# Side chains at a minibinder's interface with GspB

The target is the general secretion pathway protein GspB from Paracidovorax, possibly a single domain of it. Its binding site combines an exposed strand edge, the neighbouring sheet face and a small helical patch.

Target sequence: MALRDLPDSVRTQFPALQVSGVTYSSNPLYRMAIVNGQVLHEGDTAAQGVVLEVIEPERVVWKFRDHRIAQPAR

Starting minibinder, 75 residues: SKRYIYLHMKGDYDAESRQELSPDTTEEEELKLFKDGFSSMVKANAGSQSPETTERILRQIKEEYEKRLSEAENQ

Predicted structure:
């Protein structure tokens, strides 16, 4: 699901998250993303109520409330 | 069974690296490749962001490397 596909009430509450870098491996422990100038792993909280759920080479998936939001990372 | 390291960073210039790994590559070797490769990309893009942000990211990469290395050595 892309950000644009969210209900307006959810989309307007979703924080601005800028992904500037990604590392990816088959081992989930080595997957990292630079988000708003901070290094996060899968499972880390990026903002209140927003969890970095999945890192893939070309996108990340956020979990926010009951939504999963895919965002391009490159 | 296919293992690889993928690194990507946006900045003044986009940087991308993809390297396939042997199935025999150890966790220590893989950790070092991620640490060195990602740190190098962050340093190359240092002009795209504040020195504080660059230092924070490099410190966090080093801390993750050291944490994961310690976990691997304790096995």
């Amino acid at each position: 699901m892309a950000l644009r596909d969210l209900p307006d009430s959810v989309r307007t509450q979703f924080p601005a998250l800028q992904v500037s870098g990604v590392t990816y491996s088959s081992n989930p422990l080595y997957r990292m993303a630079i988000v708003n100038g901070q290094v996060l792993h899968e499972g880390d909280t990026a903002a209140q109520g927003v969890v970095l759920e999945v890192i893939e080479p070309e996108r990340v998936v956020w979990k926010f409330r009951d939504h999963r939001i895919a965002q391009p990372a490159r | 069974s296919k293992r690889y390291i993928y690194l990507h960073m946006k900045g003044d210039y986009d940087a991308e690296s993809r390297q396939e790994l042997s199935p025999d590559t150890t966790e220590e070797e893989e950790l070092k490749l991620f640490k060195d490769g990602f740190s190098s990309m962050v340093k190359a893009n240092a002009g795209s962001q504040s020195p504080e942000t660059t230092e924070r990211i490099l410190r966090q990469i080093k801390e993750e490397y050291e944490k994961r290395l310690s976990e691997a050595e304790n096995q």

All structures and outcomes here are computed predictions, with no binding measurements behind them.

The binder's first strand pairs with target S20, V22 and Y24. Its first helix covers target T23 and Y30, and its second runs past target M32, I34, V39 and H41. Each step makes one substitution in the running best, initially the starting design.

## The two helices

Step 1 changes Q to R at position 60, in the second helix, and underperforms in silico. Arginine keeps glutamine's hydrogen bond to the target's V39 backbone, but trades packing on V39 for contacts with target H41 and a salt bridge to D44. Meanwhile, binder F38 loses contact with target V22, M32 and I34, which may outweigh the polar gains.

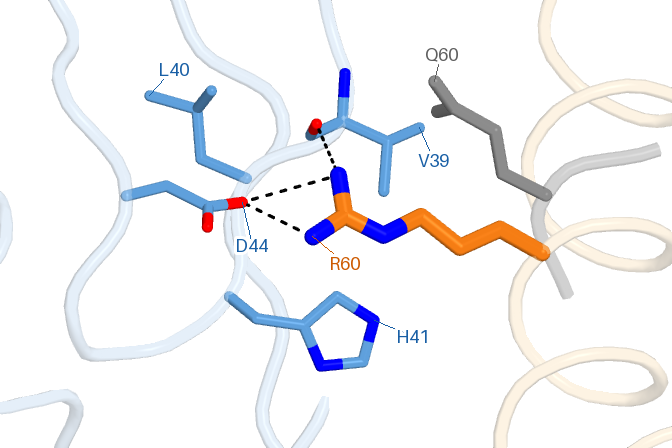
Q to R at position 60 near target V39, H41 and D44, with the old side chain gray, the new one orange and target residues blue. Each close-up shows one of several predicted models, with close polar atoms joined by dashes; the text follows the consensus of the predictions, so the two can differ.

Step 2, A to L at position 72, is predicted to stabilize the complex and is carried forward. Neither side chain makes steady target contact from this end of the second helix, and binder E64 loses its packing on target M32. The contacts do not explain the gain.

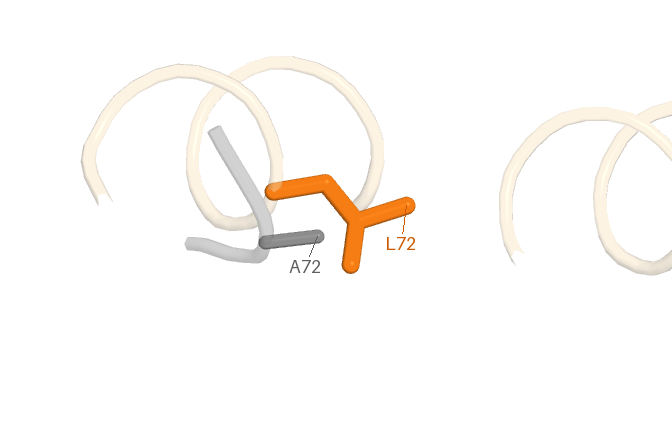
A to L at position 72, with no target residue close enough to draw.

In step 3, V to I at position 42 is predicted to be harmful. Valine in the first helix only grazes target I34, whereas isoleucine packs against it. The extra methyl group may crowd its surroundings even as it adds contact.

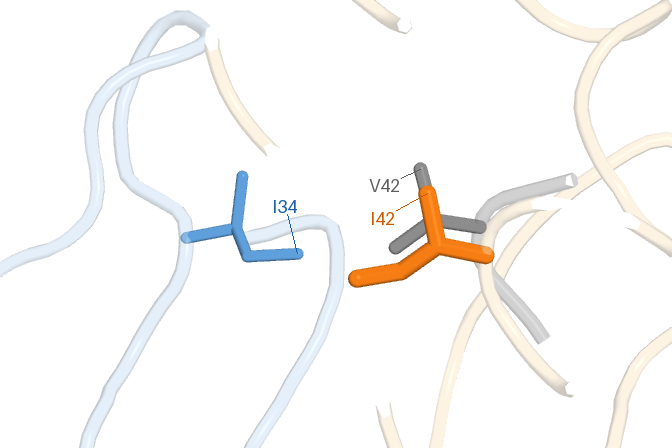
V to I at position 42, beside target I34.

## Around the target's Y24 and Y30

Step 4 substitutes E to D at position 27, in the first helix, with no clear predicted effect. Both acids merely brush target Y30, so shortening the side chain probably sacrifices little. The running best keeps glutamate.

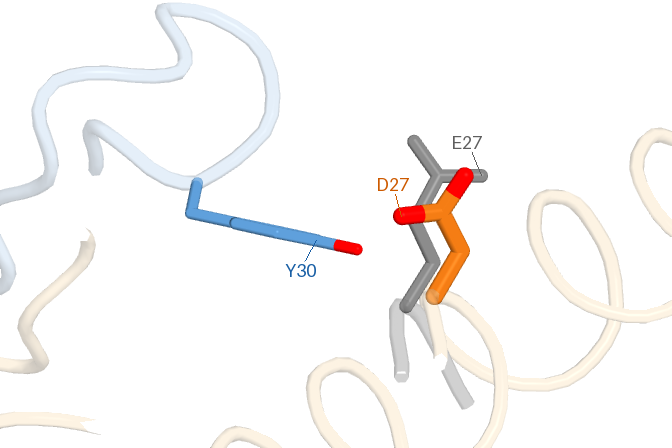
E to D at position 27, beside target Y30.

With I to Y at position 5, step 5 is predicted to bind more weakly. This first-strand isoleucine lightly touches target Y24, and tyrosine adds only a glancing contact with S25. Binder H8 loses its hydrogen bond to the target's A73 backbone and binder F34 leaves target Y24, suggesting an indirect cost of the larger ring.

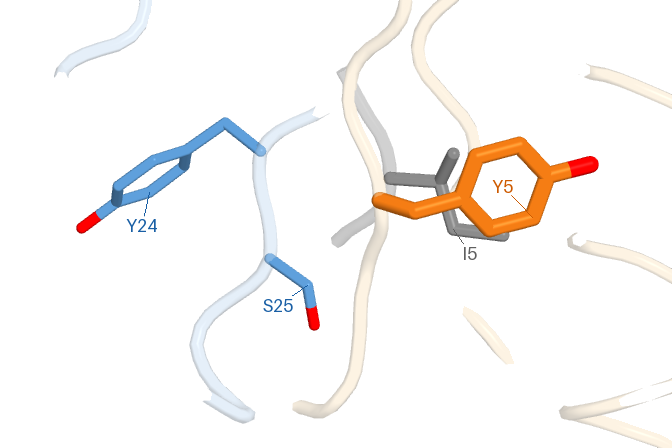
I to Y at position 5, with target Y24 and S25.

## The sheet face beneath the helices

Step 6, Q to I at position 60, is predicted to destabilize the complex. Isoleucine still rests on target V39, but its hydrocarbon side chain cannot make glutamine's hydrogen bonds to target Q38 and the V39 backbone. Their loss plausibly contributes.

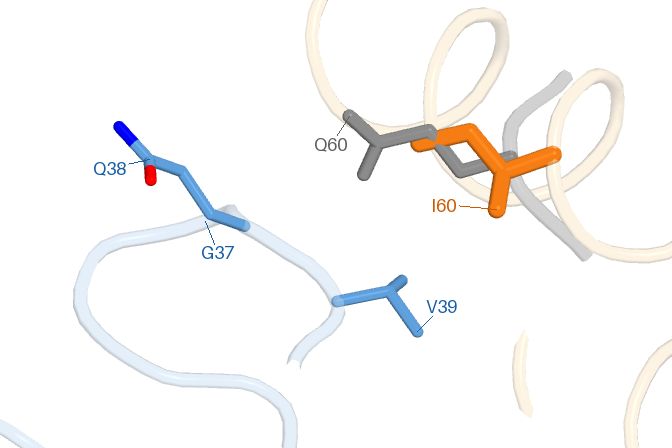
Q to I at position 60, with target G37, Q38 and V39.

Step 7 changes F to M at position 34 and outperforms the running best in silico by a wide margin. This first-helix position keeps its contacts with target T23, S25 and Y30 while giving up Y24. Binder E27 now packs against target Y30 and hydrogen-bonds to it. Flexible methionine may let the helix settle better than a rigid ring does, and it is carried forward.

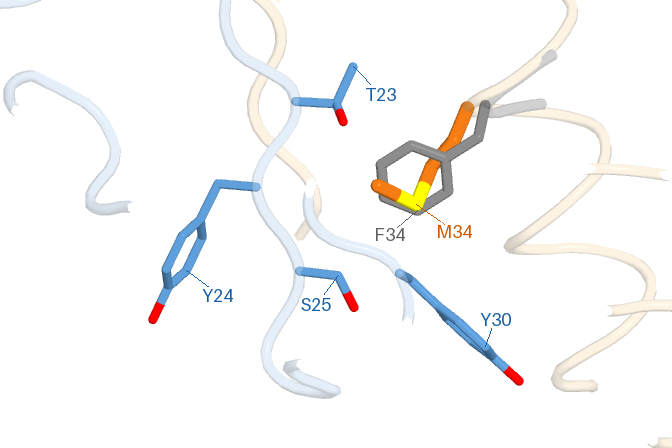
F to M at position 34, among target T23, Y24, S25 and Y30.

Step 8 tries Q to I at position 60 in this new background, where it underperforms in silico. The hydrogen bonds to target Q38 and the V39 backbone disappear again, while packing on V39 remains. Hydrophobic contact alone seems a poor replacement for the amide.

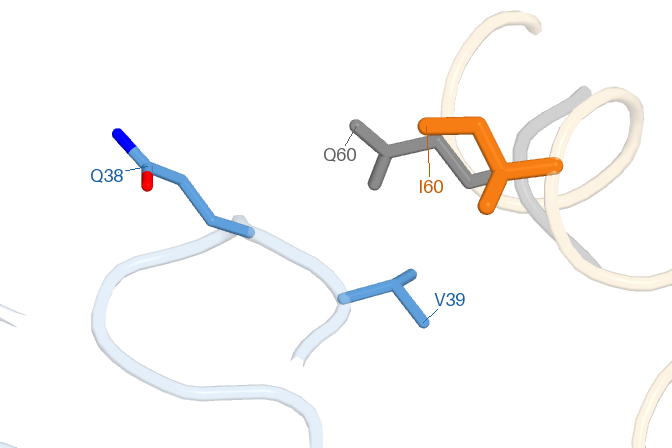
Q to I at position 60, beside target Q38 and V39.

In step 9, E to S at position 64 is predicted to be helpful and joins the running best. Serine keeps the hydrogen bond to target H41 but sheds glutamate's packing on M32 and H41. Binder I61, a turn away on the second helix, now reaches target M32, perhaps because the smaller side chain leaves room.

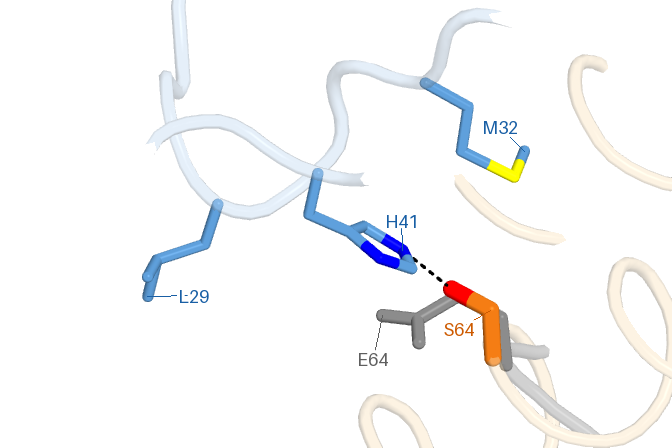
E to S at position 64, with target L29, M32 and H41.

Step 10 makes the substitution Q to Y at position 60, and weaker binding is predicted. Tyrosine spreads over target M32, V39 and H41, hydrogen-bonding to H41 instead of the V39 backbone, while binder I61 loses target M32. Together with arginine and isoleucine, this suggests that both glutamine's size and its hydrogen bonding matter.

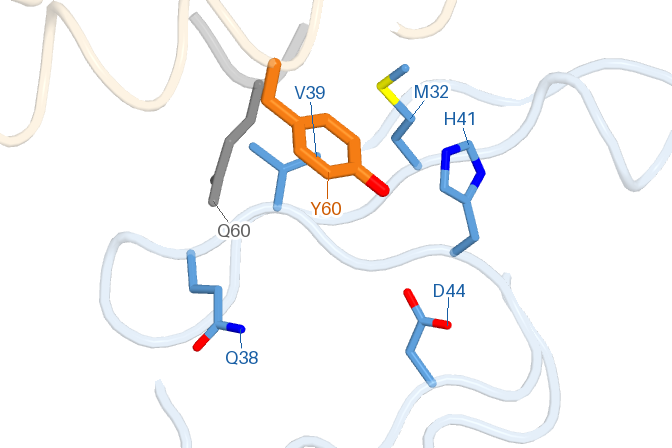
Q to Y at position 60, with target M32, Q38, V39 and H41.

## The strand edge and neighbouring patches

Step 11, H to S at position 8, is predicted to be harmless but is not adopted. Serine loses histidine's hydrogen bond to the target's A73 backbone and its packing on R74. Main-chain pairing with target V22 survives, and may be what this first-strand position chiefly supplies.

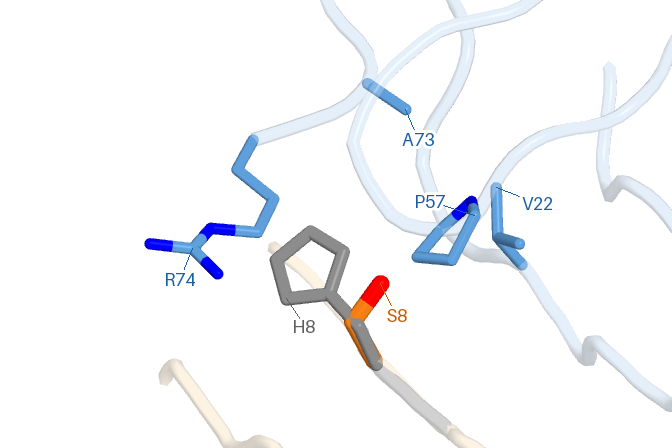
H to S at position 8, with target V22, P57, A73 and R74.

For step 12, I to V at position 61 leaves predicted stability about the same. Both branched side chains reach target M32 from the second helix, so the extra carbon appears dispensable. Isoleucine stays.

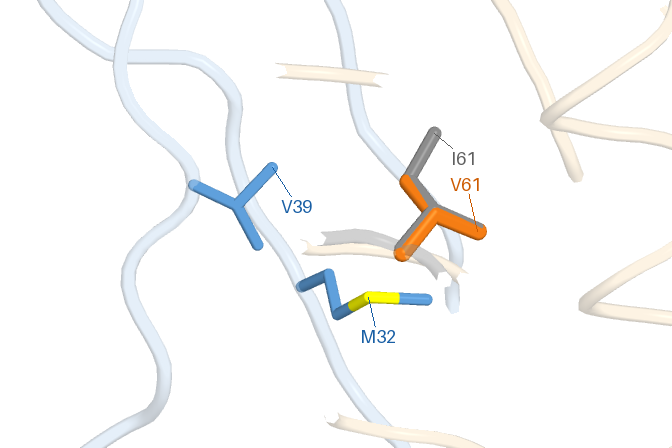
I to V at position 61, near target M32 and V39.

Step 13 introduces H to D at position 8 and roughly matches the running best in silico. Aspartate keeps the pairing with target V22 and forms a salt bridge with R74, but loses the bond to the A73 backbone. The complementary charge brings no net advantage, so histidine remains.

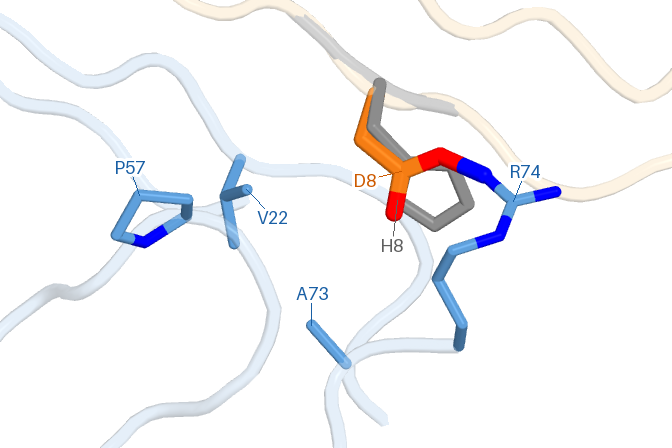
H to D at position 8, near target V22, A73 and R74.

In step 14, H to R at position 8 makes little predicted difference and is not kept. Arginine pairs with target V22 and lies against R74, without the bond to A73. With small, negative and positive replacements all tolerated, the backbone likely matters most here.

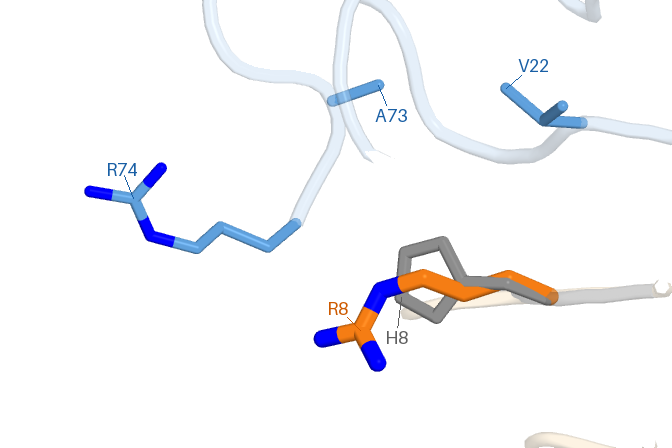
H to R at position 8, alongside target V22, A73 and R74.

Step 15, E to F at position 27, is predicted to be neutral. Phenylalanine preserves the first helix's packing on target Y30 but cannot supply glutamate's hydrogen bond. Contact between the rings may compensate, and the running best is unchanged.

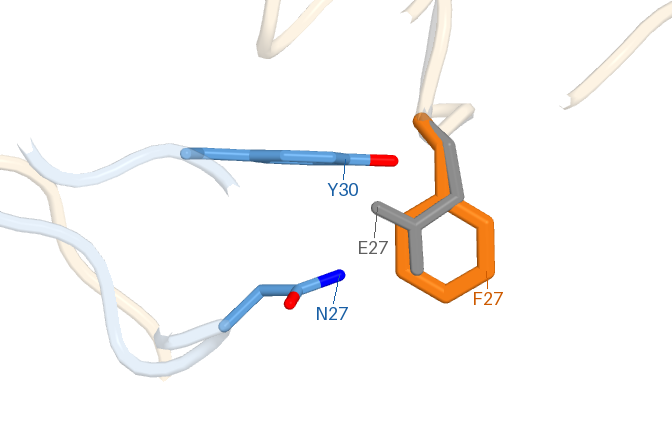
E to F at position 27, with target N27 and Y30.

Step 16 changes K to Y at position 10, in the first strand, and is predicted to destabilize the complex. Tyrosine retains pairing with target S20 and adds contacts with G21 and A73, but loses lysine's hydrogen bond to the V19 backbone. Binder Y6 and H8 both lose hold of target R74, so the ring may displace useful interactions.

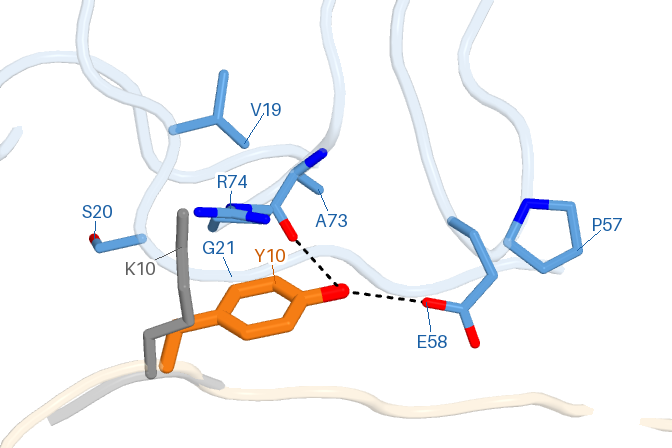
K to Y at position 10, among target V19, S20, G21, A73 and R74.

Predicted binding hardly moves in step 17, L to V at position 31. Either side chain packs against target Y30 from the first helix, suggesting that a smaller hydrophobic group suffices. Leucine is retained.

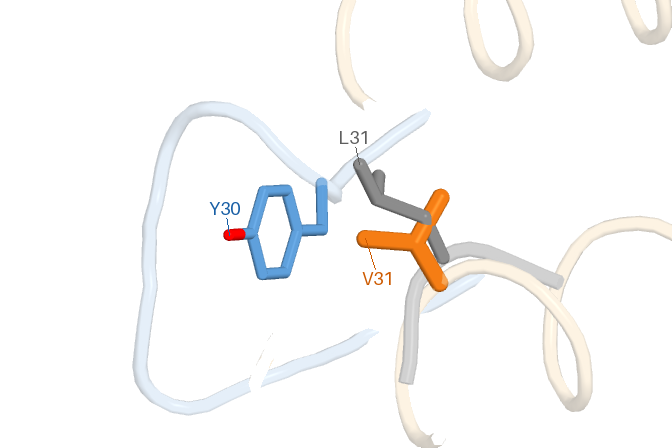
L to V at position 31, beside target Y30.

Step 18, M to F at position 9, performs on a par with the running best in silico and is not carried forward. Methionine on the first strand skims target S20, G21 and I34, while phenylalanine settles against S20 and I34. Contacts lost by binder K10 and I61 may offset that gain.

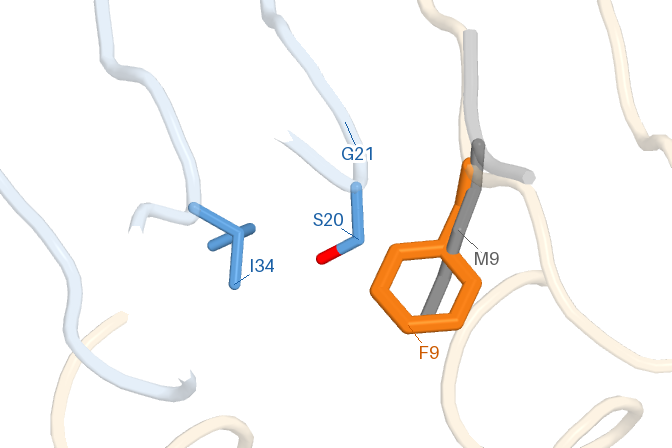
M to F at position 9, with target S20, G21 and I34.

## The whole interface

The overall best combines A to L at position 72, F to M at position 34 and E to S at position 64, and it far outperforms the starting design in silico.

Its sequence: SKRYIYLHMKGDYDAESRQELSPDTTEEEELKLMKDGFSSMVKANAGSQSPETTERILRQIKESYEKRLSELENQ

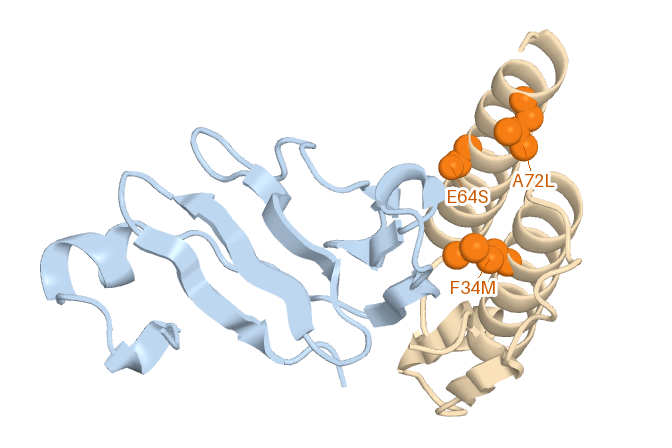
The whole final complex, with the target pale blue, the binder pale orange and side chains that differ from the start as orange spheres.

The predictions favor a binder whose positions 6, 8 and 10 pair with the target's strand edge, while binder F38, I57 and I61 cover the hydrophobic patch around target M32 and I34. They prefer flexible methionine at binder position 34, small polar serine at 64 and, for unclear reasons, leucine at 72. At position 60, glutamine bonded to the target's V39 backbone beats every replacement tried.

Binder positions 8, 9, 27, 31 and 61 tolerate the alternatives tested. The substitutions to avoid are tyrosine at 5 or 10, isoleucine at 42, and arginine, isoleucine or tyrosine at 60. Several of these add contacts yet are predicted to bind more weakly, so judge each side chain also by what its neighbours lose.